The target is a dockerin domain-containing protein from Verrucomicrobiota, with the sequence: MQRTVLNNSAFHLNSSLCGSSGYPNNTFGWGRLDALAAYNYLLLTGAVSRKTQGGAGTFDINLPLSGEPGVECRSSGGNYMQVYTFDNNVVSGSAAVTSGTGNVSGSPSFSGHTMTVNLTGVTDVQRITVTLTNVTDEFSQVLPPTAVNMNVLIGDVNGNKTVNATDVALVKSQVGHAITGSNFREDVNADGSISSSDVALTKSDVGHGVP

The starting design, a 75-residue minibinder, is: QYTPEEQLIAKQLDIMLVKAEEMYKDDPSDNNKPILDYIKELKSEMENGEITEEFKEDYAIFKAYADEVLAPFLQ

The predicted pose of the binder on its target:
């Protein structure tokens, strides 16, 4: 959108536009213009599913922006928080569930480079899509409509899109251990400890899967 | 001591243990160690006479996994 207008406006810019760093193009001419345009537009750089797990702290599951979608494996009563990170300060924007079951709760919030979206009514065993629209940075640059997928598969602690004995064994192996950045997924009910209740919840989900 | 059904489970757990040990020896990944340890725990529970409803549920879960993942190698 904005980048297309810059490119089409035919900025026959001279070498004084020094924005071409990091591109394999030439230093001057059209190649420099394209590099400058790419440098100055708003980008979504990351997405996570964020959950505060009792007194153990707040832990993020990465939601890849390309390739296989991430897997949110923690049970949260249908309520989830997604945090989107951009390359500039964002000041406004909207989000909606455009595929799957769930709704955006309230309005998104903005803090520096991040946009936070709360979801309600999210069901298990699905791929939910949240589409960001009119996300606007402090320079009035607008993100093109951008969809981010999240698999919801409670108990899939190794993220392979199937809940089976491997997940049950992984959760059991962590029972009684303090929650860390490496085992927080095994706190499946997100209550702040890894206990037999997490094993039981995982067992109850064996057989579930997402494509 | 064991019913005929329990005798079958005991034999299946022995087979599952051998296969899980081979799989862990070949690939000592983060997934394979917990699987091996859980099967060892099930075998110990059965040897101690602790054949509870939880044991039966766990056995069913791990037997289904073994049939899906381990069976292509040995049956």
């Amino acid at each position: 959108m904005q980048r297309t207008v810059l490119n089409n406006s035919a900025f026959h810019l001279n070498s004084s536009l020094c924005g071409s760093s990091g591109y394999p193009n030439n230093t001057f001419g059209w190649g420099r213009l394209d590099a400058l345009a790419a440098y100055n537009y708003l980008l979504l750089t990351g997405a996570v599913s964020r959950k505060t797990q009792g007194g153990a702290g707040t832990f993020d599951i990465n939601l890849p922006l390309s390739g296989e979608p991430g897997v949110e494996c923690r049970s949260s009563g249908g309520n989830y928080m997604q945090v989107y990170t951009f390359d500039n300060n964002v000041v406004s924007g909207s989000a909606a569930v455009t595929s799957g079951t769930g709704n955006v709760s309230g309005s998104p919030s903005f803090s520096g480079h991040t946009m936070t979206v709360n979801l309600t009514g999210v069901t298990d065993v699905q791929r939910i899509t949240v589409t960001l629209t009119n996300v606007t940075d402090e320079f009035s640059q607008v993100l093109p409509p951008t969809a981010v997928n999240m698999n919801v598969l409670i108990g899939d602690v190794n993220g392979n899109k199937t809940v089976n004995a491997t997940d049950v064994a992984l959760v059991k192996s962590q029972v009684g251990h303090a929650i860390t950045g490496s085992n927080f997924r095994e706190d499946v009910n997100a209550d702040g400890s890894i206990s037999s209740s997490d094993v039981a919840l995982t067992k109850s989900d064996v057989g579930h899967g997402v494509p | 001591q064991y019913t005929p059904e329990e005798q079958l489970i005991a034999k299946q757990l022995d087979i599952m243990l051998v296969k899980a040990e081979e799989m862990y020896k070949d690939d000592p990944s983060d997934n394979n160690k917990p699987i091996l340890d859980y099967i060892k725990e099930l075998k110990s529970e059965m040897e101690n006479g602790e054949i509870t409803e939880e044991f039966k549920e766990d056995y069913a879960i791990f037997k289904a996994y073994a049939d899906e993942v381990l069976a292509p190698f040995l049956q």

The site is a largely helical patch where Ala165, Thr166, Val168, Ala169, Leu170, Ser173 and Val206 offer a packing surface, accompanied by the positive charges of Lys172 and Lys203. The binder meets it with its second and third helices. Residues numbered up to 75 belong to the binder here, and higher numbers to the target. No measurements enter this account; every structure and effect is a computed prediction.

The first mutant changes Asn31 to Glu in helix 2 and Phe62 to Ala in helix 3. Asn31 rests on Thr166, and Phe62 on Ala165 and Ala169. Carrying both replacements, the binder is predicted to interact more strongly than the starting design and becomes the current lead. Glu31 keeps Thr166, reaches Leu170 and hydrogen-bonds to Asn158 in a target loop, while Ala62 only grazes Ala165. Tyr38 gains Ala165, and Tyr65 loses Asn164 and its hydrogen bond to Thr166. The longer glutamate plausibly helps, although either replacement could be responsible.

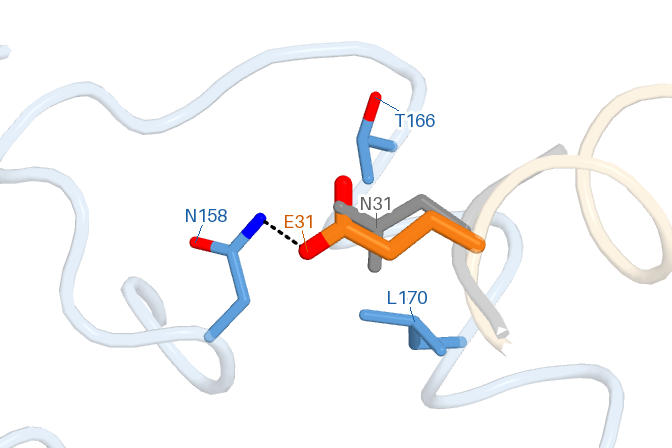
Asn31 to Glu beside Asn158, Thr166 and Leu170, with the old side chain gray, the new one orange and target residues blue. Dashes in these pictures mark polar contacts in a single prediction; a bond that most other predictions lack is treated as absent in the text.

The next mutant combines Glu31 to Gln, Tyr38 to Phe, Glu57 to Gln and Ile61 to Val. Glu31 holds the Asn158 hydrogen bond, Tyr38 covers Ala165, Val168, Ala169 and Lys172, Glu57 leans on Lys203, and Ile61 touches Ala165, Lys203 and Val206. The binder is now expected to bind far less readily than the current lead. Gln31 loses the hydrogen bond and Leu170, Phe38 loses Ala165, and Gln57 and Val61 draw back from Lys203. These small losses probably add up, despite a new salt bridge from Asp58 to Lys172.

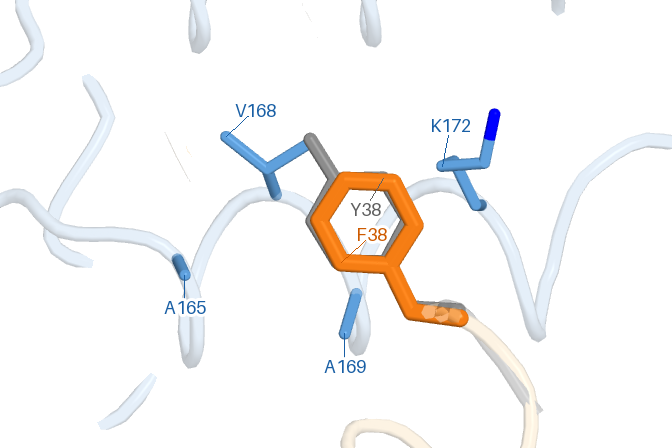
Tyr38 to Phe, with target Ala165, Val168, Ala169 and Lys172.

Tyr38 to Phe alone removes just the hydroxyl from the ring lying across Ala165, Val168, Ala169 and Lys172. The predicted effect on binding is unfavorable. Phenylalanine touches the same residues, and Asp58 again pairs with Lys172, so the contacts do not explain the loss. A polar ring tip may suit the neighborhood of the lysine.

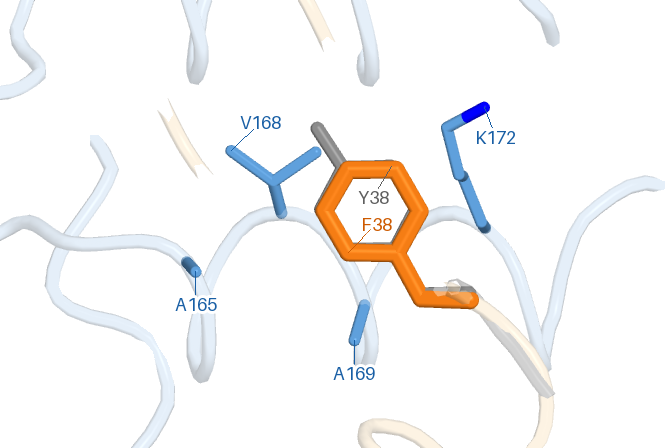
The single replacement Tyr38 to Phe against target Ala165, Val168, Ala169 and Lys172.

Another mutant joins Pro34 to Ala, Ile35 to Phe, Glu41 to Arg and Glu54 to His. Pro34 sits on Ala169, Leu170 and Ser173, and Ile35 on Ala165, Thr166 and Ala169, while Glu41 and Glu54 form salt bridges with Lys172 and Lys203, respectively. This variant is modelled to engage the target far less strongly than the current lead, and it finds no reliable placement. Removing acids that face lysines, with an arginine substituted for one, is a likely cause, as is crowding by Phe35.

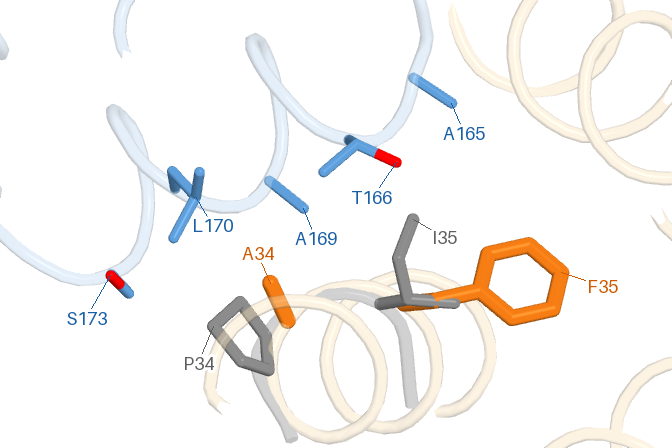
Pro34 to Ala and Ile35 to Phe, overlaid on the earlier pose near target Ala165, Thr166, Ala169, Leu170 and Ser173.

In helix 3, Tyr65 to His is paired with Ala66 to Gly. Tyr65 lies against Ala165, whereas Ala66 has no lasting target contact. With these replacements, the computed interaction is weaker than that of the current lead. His65 keeps Ala165 and hydrogen-bonds to Thr166, and Asp58 reaches Lys172. The smaller ring or glycine's tendency to loosen a helix may outweigh these gains.

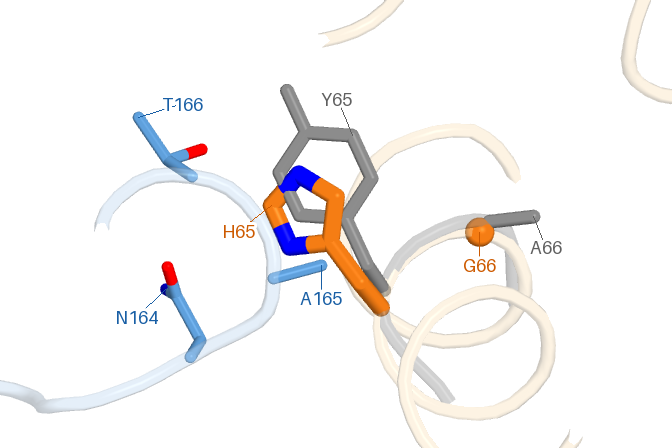
Tyr65 to His and Ala66 to Gly, with target Asn164, Ala165 and Thr166.

Asp58 to Glu lengthens the helix 3 acid that pairs with Lys203. The binder is now predicted to bind less readily. Yet Glu58 forms salt bridges with both Lys172 and Lys203 and packs against the latter, which also pairs with Glu57. The extra contacts do not account for the result; perhaps the shorter, less flexible aspartate holds its charge in place at lower cost.

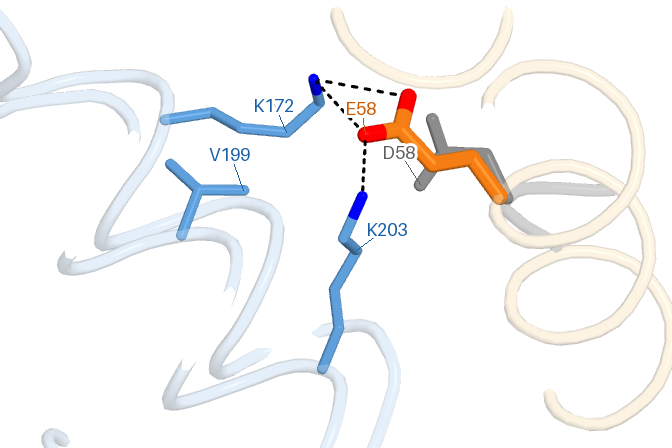
Asp58 to Glu among target Lys172, Val199 and Lys203.

Glu31 to Gln, Glu57 to Met, Asp58 to Leu and Tyr65 to Met together alter the hydrogen-bond partner of Asn158, neighbors of Lys203 and the ring on Ala165. The predicted effect is highly unfavorable, and no dependable bound arrangement emerges. Losing three acids may weaken the attraction to this lysine-bearing site, though the individual costs cannot be separated.

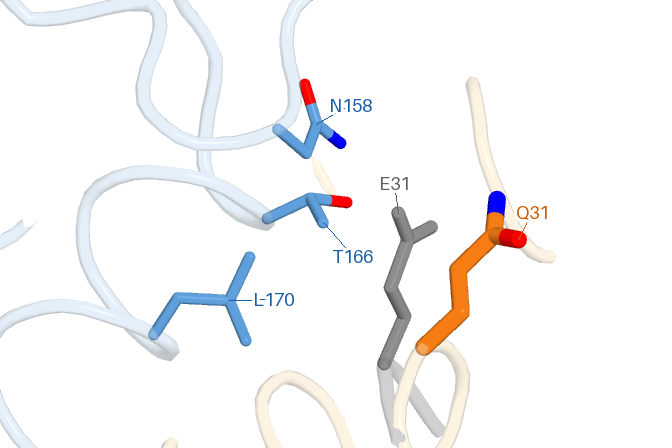
Glu31 to Gln, superimposed on the earlier pose beside target Asn158, Thr166 and Leu170.

The following mutant shortens side chains through Tyr38 to Phe, Glu54 to Asp, Ile61 to Ala and Ala62 to Gly. Tyr38 spans Ala165 to Lys172, Glu54 pairs with Lys203, Ile61 touches Ala165, Lys203 and Val206, and Ala62 brushes Ala165. In the model, this variant engages the target much less strongly than the current lead. Asp54 keeps its salt bridge and Gly62 its faint contact, but Ala61 retains only Ala165, which Phe38 loses. Ile35 leaves Thr166 and Glu41 leaves Lys172. New salt bridges from Glu57 and Asp58 apparently cannot offset the thinner packing.

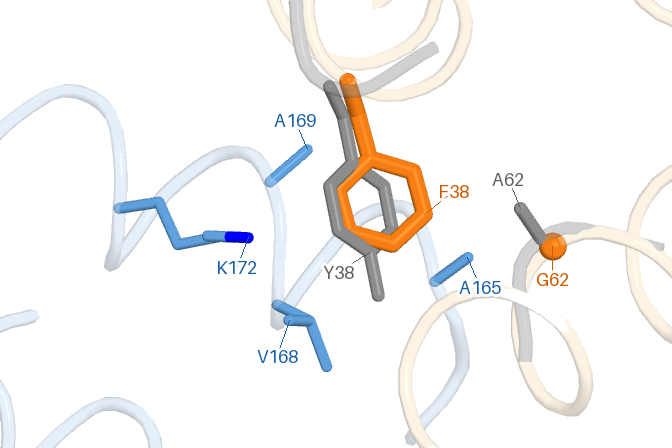
Tyr38 to Phe and Ala62 to Gly, with target Ala165, Val168, Ala169 and Lys172.

Pro34 to Phe puts an aromatic ring where proline meets Ala169, Leu170 and Ser173. Carrying it, the binder forms a far weaker predicted interaction than the current lead. Phe34 touches the same residues, but Ile35 loses Ala169, while Asp58 gains Lys172 and Tyr65 gains Asn164. The rigid, bulky ring may fit poorly where the helices approach closely.

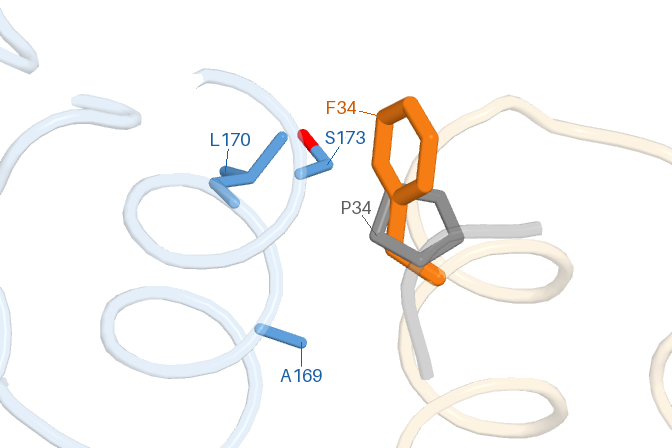
Pro34 to Phe against target Ala169, Leu170 and Ser173.

Pro34 to Gln is then combined with Lys25 to Glu, Asp37 to Glu and Ala60 to Lys. Of the original residues, only the proline touches the target steadily. The binder is expected to bind about as before, and the current lead stays. Gln34 preserves the proline's contacts, and the other replacements make none that persist. The surrounding contacts shift just as with Phe34, so those shifts alone cannot explain that mutant's loss. Proline appears dispensable in this combination, perhaps because glutamine can bend aside where a ring cannot.

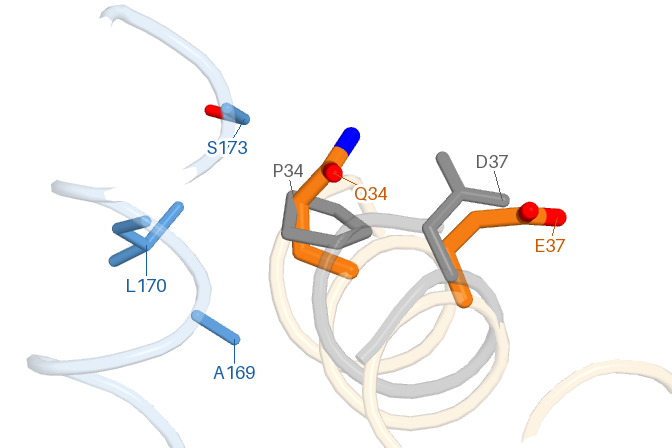
Pro34 to Gln and Asp37 to Glu, with target Ala169, Leu170 and Ser173.

Asp58 to Asn keeps the size of Lys203's partner but removes its charge. The computed effect on binding is unfavorable. The salt bridge becomes a hydrogen bond, and Glu57 now pairs with the lysine. Taken with the glutamate result, this suggests that position 58 needs both negative charge and short reach.

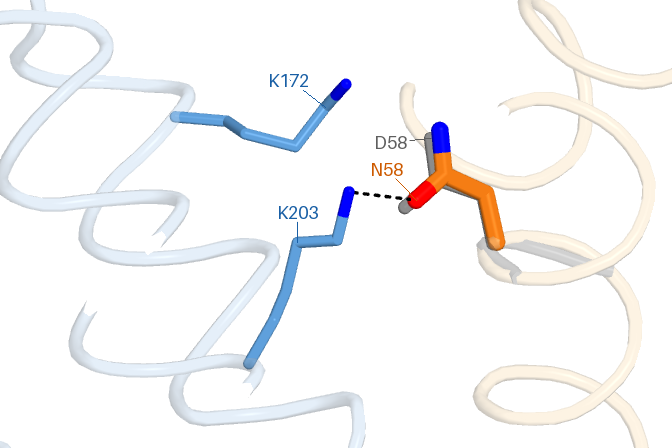
Asp58 to Asn near target Lys172 and Lys203.

Ala62 to Leu enlarges a helix 3 residue that scarcely reaches Ala165. This variant is predicted to engage the target more strongly than the current lead and takes its place. Leucine also only grazes Ala165, so target contacts offer no explanation. It may instead improve packing within the binder and steady the helices that face the site.

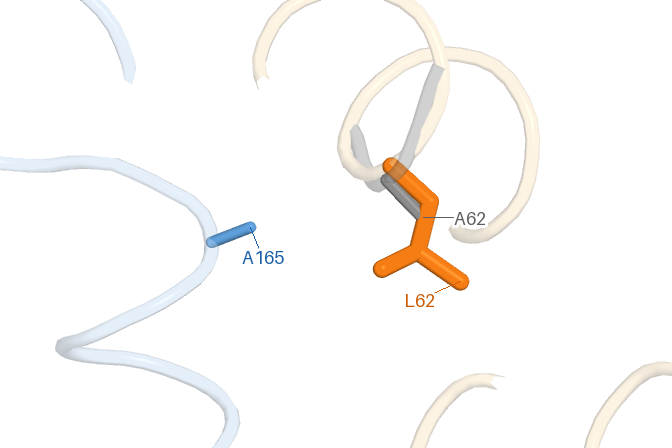
Ala62 to Leu beside target Ala165.

A further mutant carries Glu31 to Gln, Ile35 to Lys, Tyr38 to Glu and Tyr65 to Asp. Glu31 bonds to Asn158, and the other three residues all pack against Ala165, with Ile35 and Tyr38 also covering Ala169. The modelled interaction is far weaker than that of the current lead, with no trustworthy pose. Charged groups probably pay heavily for shedding water against these alanines, which offer no compensating partner.

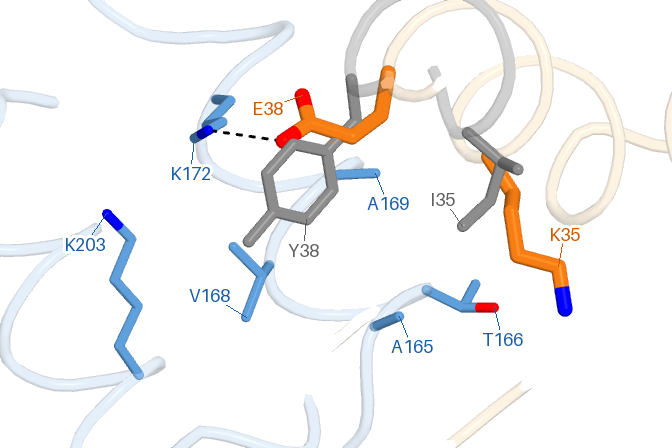
Tyr38 to Glu and Ile35 to Lys, with target Ala165, Thr166, Val168, Ala169, Lys172 and Lys203.

Met23 to Val alters a helix 1 residue without sustained target contact. The binder is predicted to bind much as before, and the replacement is not kept. Valine likewise stays clear of the target, and Glu31 adds some packing on Asn158. Distance from the site probably explains the tolerance.

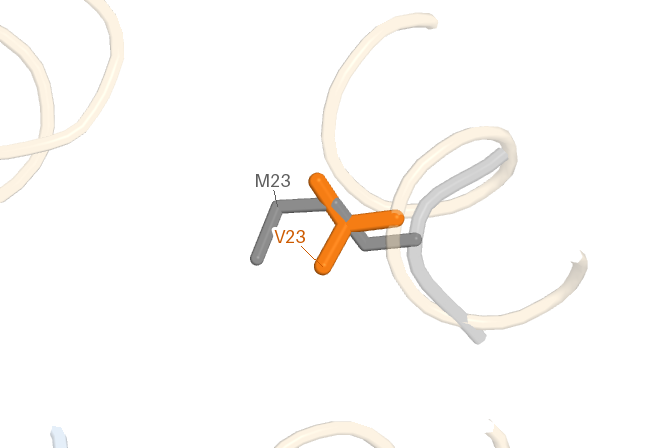
Met23 to Val, with no target residue near enough to be drawn.

Glu41 to Tyr replaces the helix 2 acid that pairs with Lys172. The expected effect on binding is unfavorable. Tyr41 packs against the lysine, but the salt bridge is gone, suggesting that complementary charge is worth more here than aromatic surface.

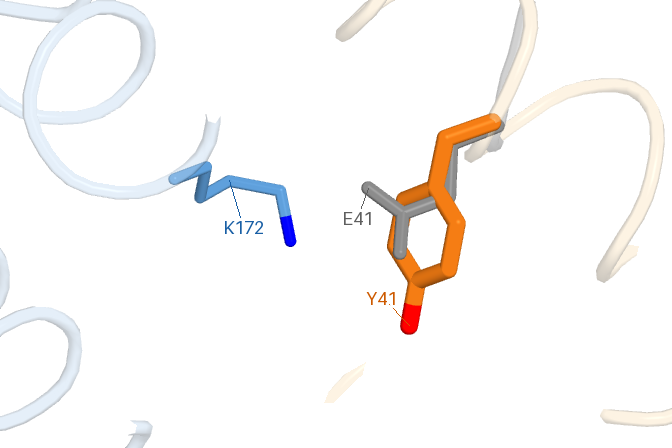
Glu41 to Tyr beside target Lys172.

Next come Glu31 to Tyr, Glu57 to Asp, Ile61 to Trp and Leu62 to Phe. The original residues contact Asn158, Thr166 and Leu170 from position 31, Lys203 from 57, Ala165, Lys203 and Val206 from 61, and marginally Ala165 from 62. This variant is computed to engage the target far less strongly than the current lead and cannot be placed with confidence. Three new aromatic side chains may overfill the interface, with Trp61 a plausible but unproven source of crowding.

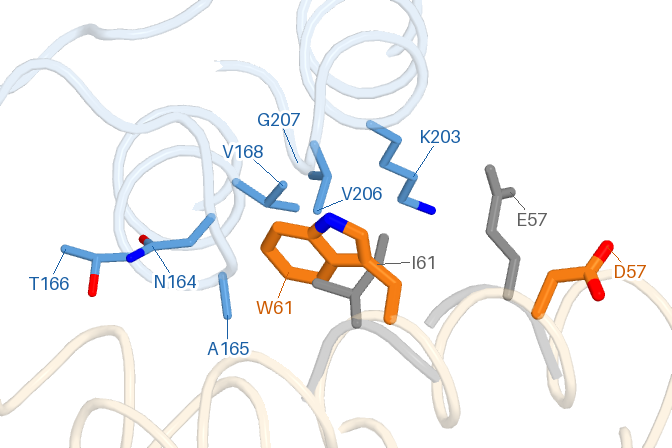
Ile61 to Trp and Glu57 to Asp, laid over the earlier pose near target Ala165, Val168, Lys203 and Val206.

Another mutant combines Glu47 to Asp in helix 2, Glu57 to Leu and Asp67 to Gln in helix 3, and Phe73 to Asn in a loop. Only Glu57 has a steady target contact, against Lys203. Carrying these replacements, the binder forms a stronger predicted interaction and becomes the current lead. Leu57 still packs on Lys203, and the others make no lasting contact. Leucine may suit the lysine's hydrocarbon stem while Glu54 and Asp58 meet its charge, but the more distant replacements could also contribute.

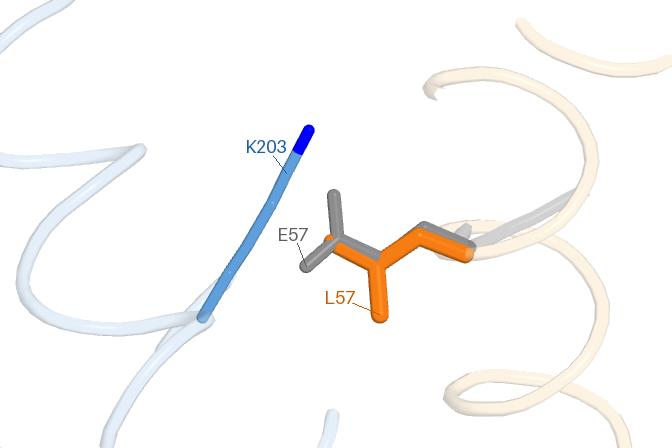
Glu57 to Leu against target Lys203.

Glu31 to Asp and Leu57 to Phe change the residue touching Asn158, Thr166 and Leu170 and the one resting on Lys203. The binder is now expected to bind less readily than the current lead. Asp31 keeps the hydrogen bond and Thr166 but falls short of Leu170, while Phe57 stays on Lys203. Either the shorter acid or the bulkier ring could cause the loss.

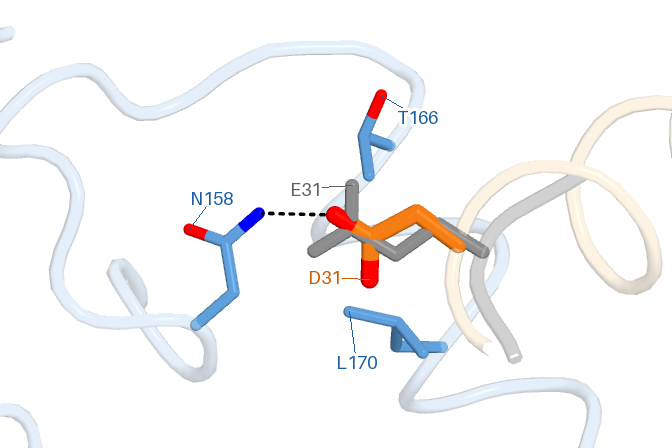
Glu31 to Asp, with target Asn158, Thr166 and Leu170.

The best design overall thus differs from the start by Asn31 to Glu, Glu47 to Asp, Glu57 to Leu, Phe62 to Leu, Asp67 to Gln and Phe73 to Asn. It is predicted to bind far better than the starting design, with a confidently modelled interface. Its sequence is: QYTPEEQLIAKQLDIMLVKAEEMYKDDPSDENKPILDYIKELKSEMDNGEITEEFKLDYAILKAYAQEVLAPNLQ

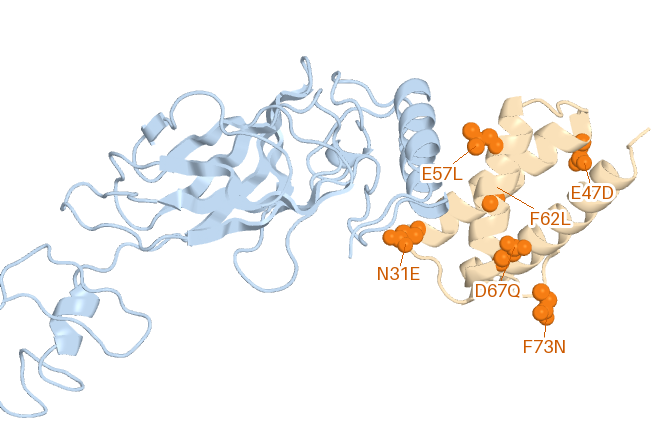
The whole final complex, with the target pale blue, the binder pale orange and side chains that differ from the start as orange spheres.

For this target, the predictions favor close nonpolar packing around Ala165 and Ala169, flanked by well-placed acids. Ile35, Tyr38, Ile61 and Tyr65 supply the packing, with tyrosine preferred to phenylalanine at 38. Pro34 covers Ala169, Leu170 and Ser173, where glutamine seems acceptable and phenylalanine is costly. Leucine is favored over alanine at 62, despite hardly touching the target.

Around this core, the models favor Glu41 facing Lys172, and Glu54 and the short, charged Asp58 facing Lys203. Glu31, long enough to reach both Asn158 and Leu170, and Leu57, lying against Lys203, belong to the best design, though neither was tested alone. The predictions argue against removing the acids that pair with the lysines and, on the evidence of combined replacements, against shrinking, enlarging or charging the packing residues. An added salt bridge or hydrogen bond is not by itself a sign of stronger predicted binding.